User: Which surface of this DJ-1/PfpI domain-containing protein from Actinomycetes does the minibinder cover?

Target: MSLTGRTIAVLAGEGYQELELWYPVLRAREAGADVAVVTSAPSGVDSHLGYPLIPVGQDTEPSRFDAVVVAGTVTGVPALSDAQTALLRAAEADAKPIYTIGTAGEIAAAGARRFASADALPELMRALVSDLSQ

Starting binder: SNSSKKMSSKDFYKAFEKILEEAKKTGDKKKAAKEFKKLAEYYGEFMKKIIDMLAKILLNSDDYSVMKEIIKEFLKNQ

Structure prediction before any mutation:
């Protein structure tokens, strides 16, 4: 509801941490946002426990997003695709909010707000809602 | 071969929802976390691992409705 009219990109790589991806996606949708899940492989990725994420065809034009969330993996820093990197760099250039969780915090992103683990997901989303409701 | 599941996904979701509603009413998150772990014993190993992670988040938040949506997502392939 407080994210009505907002568009959020959530980036995921191979071996993504299930809650670091699905908590932001579902929480933002609950708040009224349009959420695009952008995977490193266009055909989709699997979570570290093997849960598949297959993105539907969505408009991923970088300029349409109000914020970017980068989900971590279990085994290390997410390897971003060229498309995911373009989204991140566009958000930096436009001074739009960037949020990283878990291992995604190792990704170089100017002005990013970093959250250490899944325990901090409620805090991350409160920050996101606050930042975009202004 | 599939004896790890001892209840239907509908019954699992209903039980999970009931535990959450009680936690929302009482504020007793530790009891809810304990009951989630017991409930997960009647379902598959994947859901047990998801529940373990969710219990930790529950102890640090009041985001009860999103917890239901997460479980609903992971039951889609059941």
């Amino acid at each position: 509801m407080s994210l009505t009219g907002r568009t959020i990109a959530v980036l995921a790589g191979e071996g993504y941490q299930e809650l670091e991806l699905w908590y932001p996606v579902l929480r933002a949708r609950e708040a009224g946002a349009d959420v695009a899940v952008v995977t490193s492989a266009p055909s989709g990725v699997d979570s570290h426990l093997g849960y598949p994420l297959i993105p539907v065809g969505q408009d991923t034009e970088p300029s349409r997003f109000d914020a970017v969330v980068v989900a971590g993996t279990v085994t290390g820093v997410p390897a971003l695709s060229d498309a995911q990197t373009a989204l991140l760099r566009a958000a930096e250039a436009d001074a739009k909010p960037i949020y990283t969780i878990g291992t995604a915090g190792e990704i170089a992103a100017a002005g990013a707000r970093r959250f250490a683990s899944a325990d901090a997901l409620p805090e991350l989303m409160r920050a996101l809602v606050s930042d975009l409701s202004q | 071969s599939n004896s790890s599941k001892k209840m239907s996904s509908k019954d699992f979701y209903k039980a999970f929802e009931k535990i959450l509603e009680e936690a929302k009413k009482t504020g007793d998150k530790k009891k809810a976390a304990k009951e989630f772990k017991k409930l997960a014993e009647y379902y598959g190993e994947f859901m047990k691992k998801i529940i373990d992670m969710l219990a930790k988040i529950l102890l640090n938040s009041d985001d009860y409705s999103v917890m239901k949506e997460i479980i609903k997502e992971f039951l889609k392939n059941q």

Model: It covers a largely helical patch where the target's Leu19, Trp22, Tyr23 and Leu26, along with Tyr51 on a strand, offer nonpolar surface bordered by charged Glu18, Arg27, Glu30 and Asp119. The binder meets it with its third and fourth helices and the loop between them. All structures and outcomes here come from computation, with no experimental measurement behind them.

User: What does the first step, Leu54Gln, Asn60Asp and Glu73Trp, do?

Model: Predicted binding is much weaker, with no reliable bound arrangement. Originally, binder Leu54 rests against target Leu19, while Glu73 hydrogen-bonds to target Tyr51. Making the first polar and the second bulky could spoil both contacts.

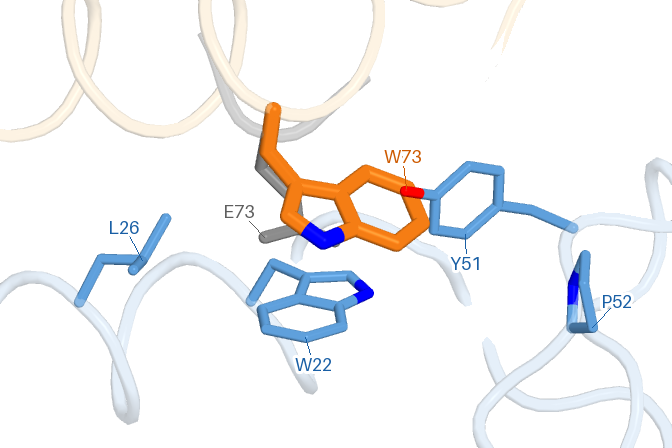
Glu73Trp is overlaid on the earlier pose near target Trp22 and Tyr51, with the old side chain gray, the new one orange and target residues blue. Throughout, dashed lines are the polar contacts of just the one model drawn; the text counts only contacts that most of the models share.

User: What about Leu54Ala, Lys56His and Asn60His in the third helix?

Model: This comes out far behind in the prediction, and its placement is uncertain. Binder Lys56 and Asn60 only graze target Asp119, so shortening the leucine against target Leu19 is a plausible cause, though it is not isolated.

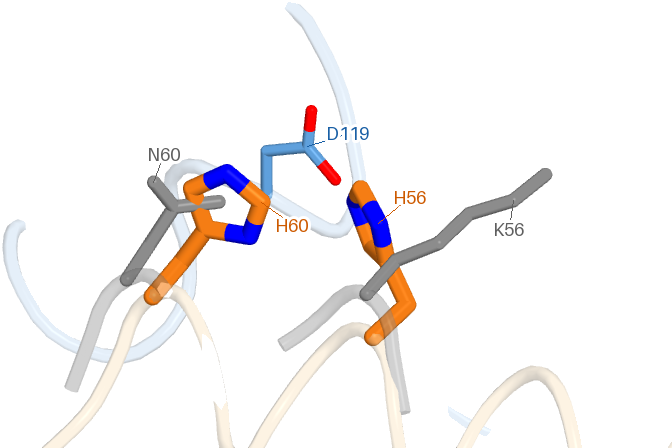
Asn60His and Lys56His are overlaid on the earlier pose beside target Asp119.

User: And Lys49Ala, Asp63Tyr and Val66Asp?

Model: They are predicted to be very damaging, leaving no dependable complex. Binder Val66 nestles against target Tyr23, Leu26 and Arg27, where a charge may be costly to bury. The edits also remove the loop aspartate that hydrogen-bonds to target Tyr23 and the lysine lying on target Leu49.

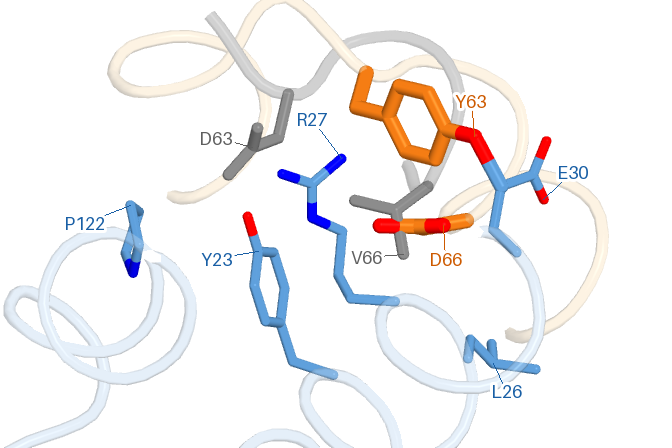
Asp63Tyr and Val66Asp appear with target Tyr23, Leu26 and Arg27.

User: How do Leu54Val, Glu69Val and Ile70Trp fare?

Model: They are predicted to weaken binding greatly, and no clear docking emerges. Binder Ile70, in the fourth helix, fits among target Leu19, Tyr23 and Leu26. Tryptophan is also hydrophobic, but probably too large there.

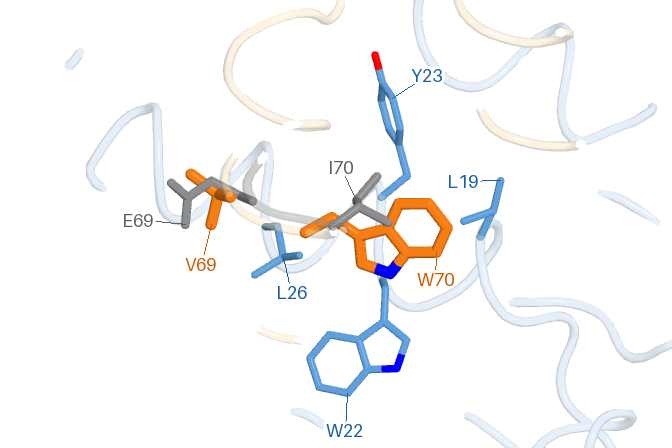
Ile70Trp and Glu69Val are overlaid on the earlier pose by target Leu19, Tyr23 and Leu26.

User: What happens with Ile50Asn, Ser65Lys and Ile70Tyr?

Model: Predicted binding is again far weaker, without a trustworthy pose. Another large ring at binder position 70 suggests crowding, but replacing Ile50, which leans on target Glu18, or Ser65, which hydrogen-bonds to target Glu30, may contribute.

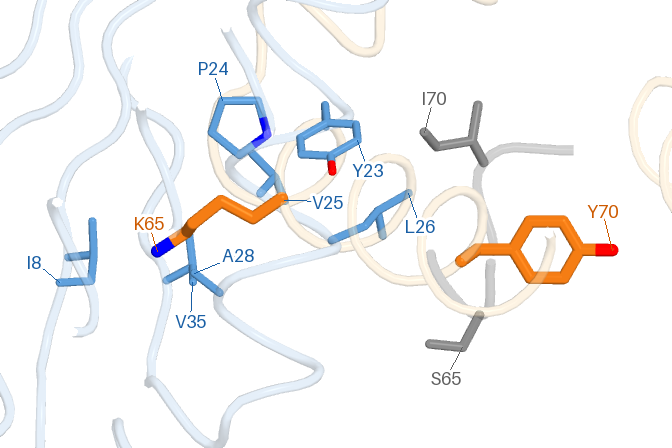
Ile70Tyr and Ser65Lys are overlaid on the earlier pose near target Tyr23 and Leu26.

User: What about Lys49Phe, Met53Lys and Ser65His?

Model: These are predicted to be tolerated, with about no change. Binder Phe49 keeps target Leu49 and adds His48, while Lys53 keeps target Leu19 and adds Gln17. Binder His65 touches target Glu30 without serine's hydrogen bond. Gains and losses may cancel, and the edits are not kept.

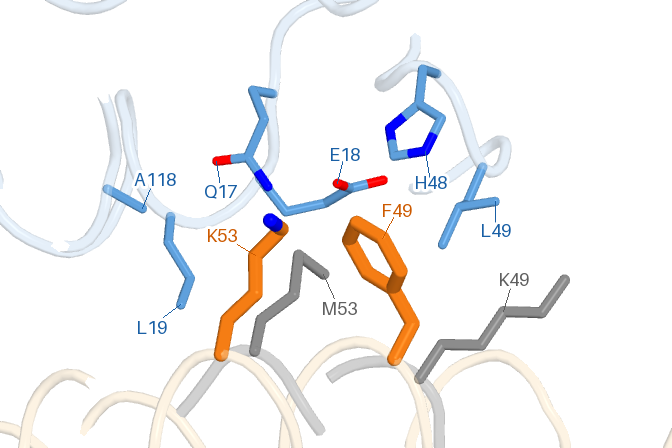
Met53Lys and Lys49Phe appear with target Gln17, Leu19, His48 and Leu49.

User: And Lys6His, Leu54Val and Phe74Leu?

Model: The variant comes out about level in the prediction. Binder position 6 has no lasting target contact, and Val54 still reaches target Leu19, suggesting valine was not the main problem alongside Ile70Trp. Binder Leu74 keeps target Glu18 but loses Trp22 and Tyr51, perhaps offset by new third-helix contacts. The start remains the best design so far.

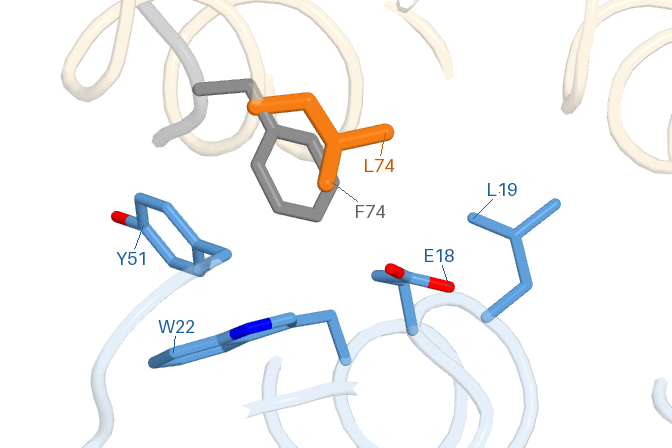
Phe74Leu is shown with target Glu18, Trp22 and Tyr51.

User: What do Ile57Asn and Glu73Asp do?

Model: They are predicted to weaken binding sharply, and the binder cannot be placed reliably. Its Ile57 lies against target Tyr23, Ala118 and Pro122, a surface probably ill suited to polar asparagine. Aspartate keeps glutamate's charge but may be too short to hydrogen-bond to target Tyr51.

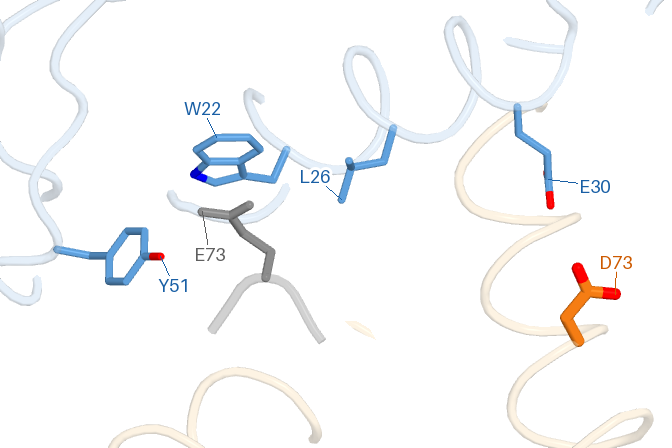
Glu73Asp is overlaid on the earlier pose near target Trp22 and Tyr51.

User: How about Met53His and Ile57Pro?

Model: The pair comes out far behind in the prediction, with no convincing complex. Proline may distort the third helix while removing isoleucine's packing, and histidine may follow target Leu19 less well than flexible methionine.

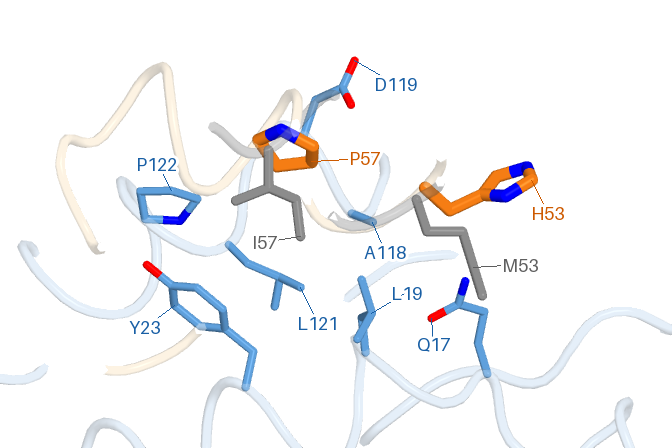
Met53His and Ile57Pro are overlaid on the earlier pose by target Leu19, Tyr23 and Pro122.

User: What follows from Phe46Tyr and Lys56Gln?

Model: Predicted binding is much weaker. Binder Tyr46 keeps target Leu49 and Tyr51 and adds a hydrogen bond to Glu18, while position 56 still only brushes target Asp119. However, binder Glu73 loses its packing and backbone hydrogen bond with target Tyr51, so the added hydroxyl may disturb a more valuable neighbouring contact.

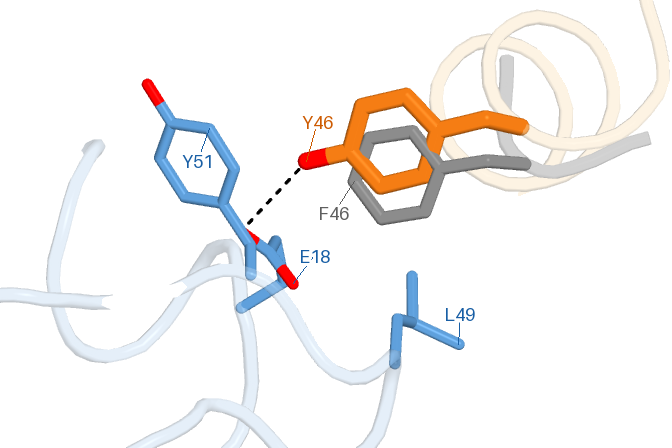
Phe46Tyr appears with target Glu18, Leu49 and Tyr51.

User: What about Val66Thr and Asn77Phe?

Model: Predicted binding is stronger, making this the best design so far. Binder Thr66, similar to valine in size, stays against target Tyr23 and Arg27, drops Leu26 and hydrogen-bonds to Glu30. In the binder's terminal loop, Asn77 hardly reaches target Tyr51, whereas Phe77 covers target Gly50, Tyr51 and Pro52. Binder Ser61 also gains a hydrogen bond to target Tyr23. Either edit could be responsible, and both carry forward.

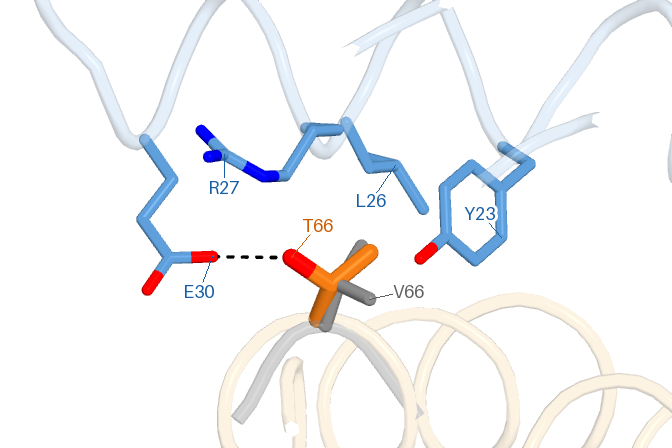
Val66Thr is shown with target Tyr23, Leu26, Arg27 and Glu30.

User: And Lys56Arg, Glu73Lys and Phe74Tyr?

Model: They come out behind the best design so far in the prediction. Binder Arg56 gains a salt bridge to target Asp119, but Lys73 lacks the hydrogen bonds to target Tyr51. Binder Tyr74 hydrogen-bonds to target Glu18 while leaving Leu19 and Trp22. With packing also lost elsewhere, the costs apparently outweigh the gains.

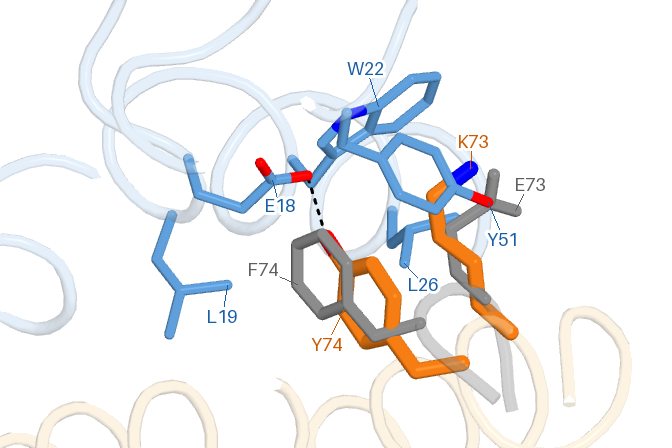
Phe74Tyr and Glu73Lys appear with target Glu18, Trp22 and Tyr51.

User: How do Phe46Tyr, Lys49Ile and Glu73Ile fare?

Model: They are predicted to be highly damaging, with no credible bound position. All three original side chains face the target's Leu49 and Tyr51 region. Isoleucine cannot supply glutamate's side-chain hydrogen bonding, and binder Tyr46 is already suspect.

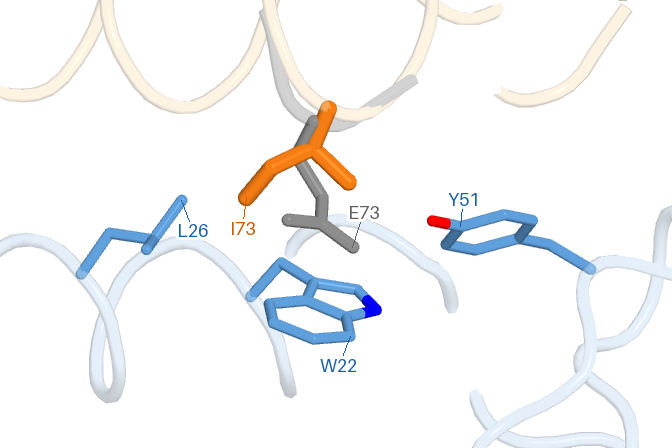
Glu73Ile is overlaid on the earlier pose beside target Trp22 and Tyr51.

User: What happens with Met53Lys, Lys56Arg and Ser65Asn?

Model: This step is predicted to strengthen binding, and all three edits carry forward. Binder Lys53 retains target Leu19, probably through its long nonpolar stem, and adds Gln17. Binder Arg56 turns a glancing contact with target Asp119 into a salt bridge, while Asn65 gives up the hydrogen bond to target Glu30. The first two edits also occur in steps that bring no gain, so none earns the credit alone.

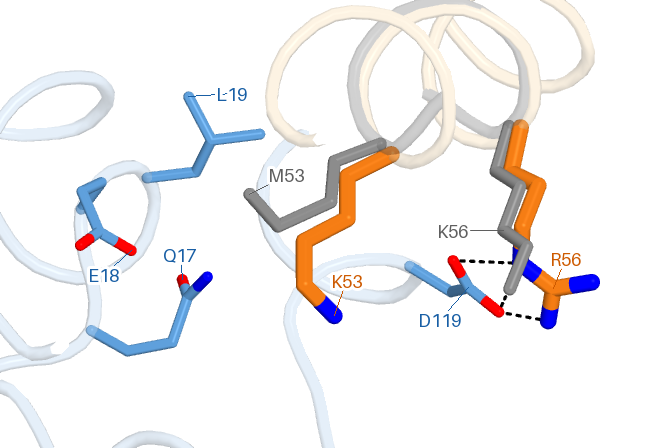
Met53Lys and Lys56Arg appear with target Gln17, Leu19 and Asp119.

User: What about Lys53Phe and Lys76Val?

Model: Predicted binding is much weaker than for the best design so far. Binder Phe53 keeps target Leu19 but loses Gln17, Val76 gives up a faint touch on target Tyr51, and Phe77 slips off target Gly50. These modest changes do not fully explain so large a drop.

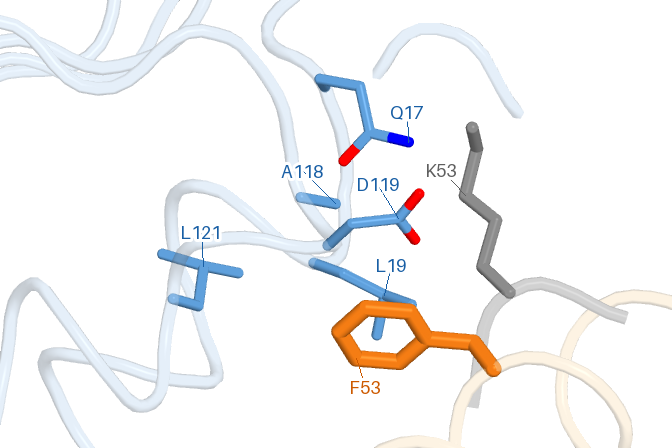
Lys53Phe is shown with target Gln17, Leu19 and Asp119.

User: And Arg56Asn, Asn65Phe and Glu73Trp?

Model: They come out far behind in the prediction. Binder Asn56 loses the salt bridge to target Asp119, and Trp73 keeps target Trp22 but abandons Tyr51. Other third-helix contacts disappear too, and binder Phe65 settling against target Glu30 seems not to compensate.

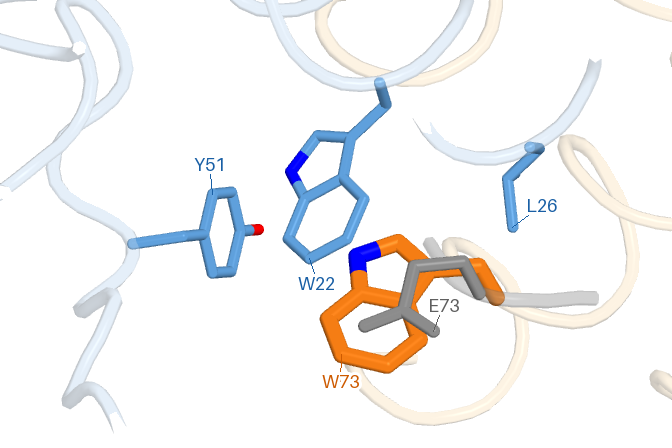
Glu73Trp appears with target Trp22, Leu26 and Tyr51.

User: Which design is best overall?

Model: The one carrying Met53Lys, Lys56Arg, Ser65Asn, Val66Thr and Asn77Phe comes out ahead of the start in the prediction, with a confidently modelled interface.

Its sequence is: SNSSKKMSSKDFYKAFEKILEEAKKTGDKKKAAKEFKKLAEYYGEFMKKIIDKLARILLNSDDYNTMKEIIKEFLKFQ

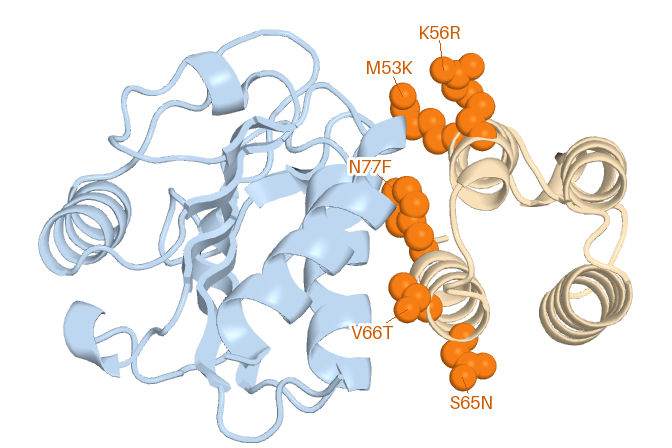
The final complex shows the target in pale blue and the binder in pale orange, with side chains that differ from the start as orange spheres.

User: What does this target want from a binder?

Model: The predictions favor moderately sized hydrophobic side chains at binder positions 54, 57 and 70, over target Leu19, Tyr23 and Leu26. Around target Tyr51, they favor hydrogen-bonding glutamate at binder position 73 and phenylalanines at 46, 74 and 77, though leucine appears tolerated at 74. At the rim, they favor binder Lys53 by target Gln17, Arg56 pairing with target Asp119, Asp63 bonding to target Tyr23 and Arg27, and Thr66 bonding to target Glu30.

Because the edits come in groups, each preference is an inference. With that caution, the predictions favor avoiding large rings at binder position 70, asparagine or proline at 57, glutamine or alanine at 54, aspartate at 66, tyrosine at 46, and replacement of Glu73.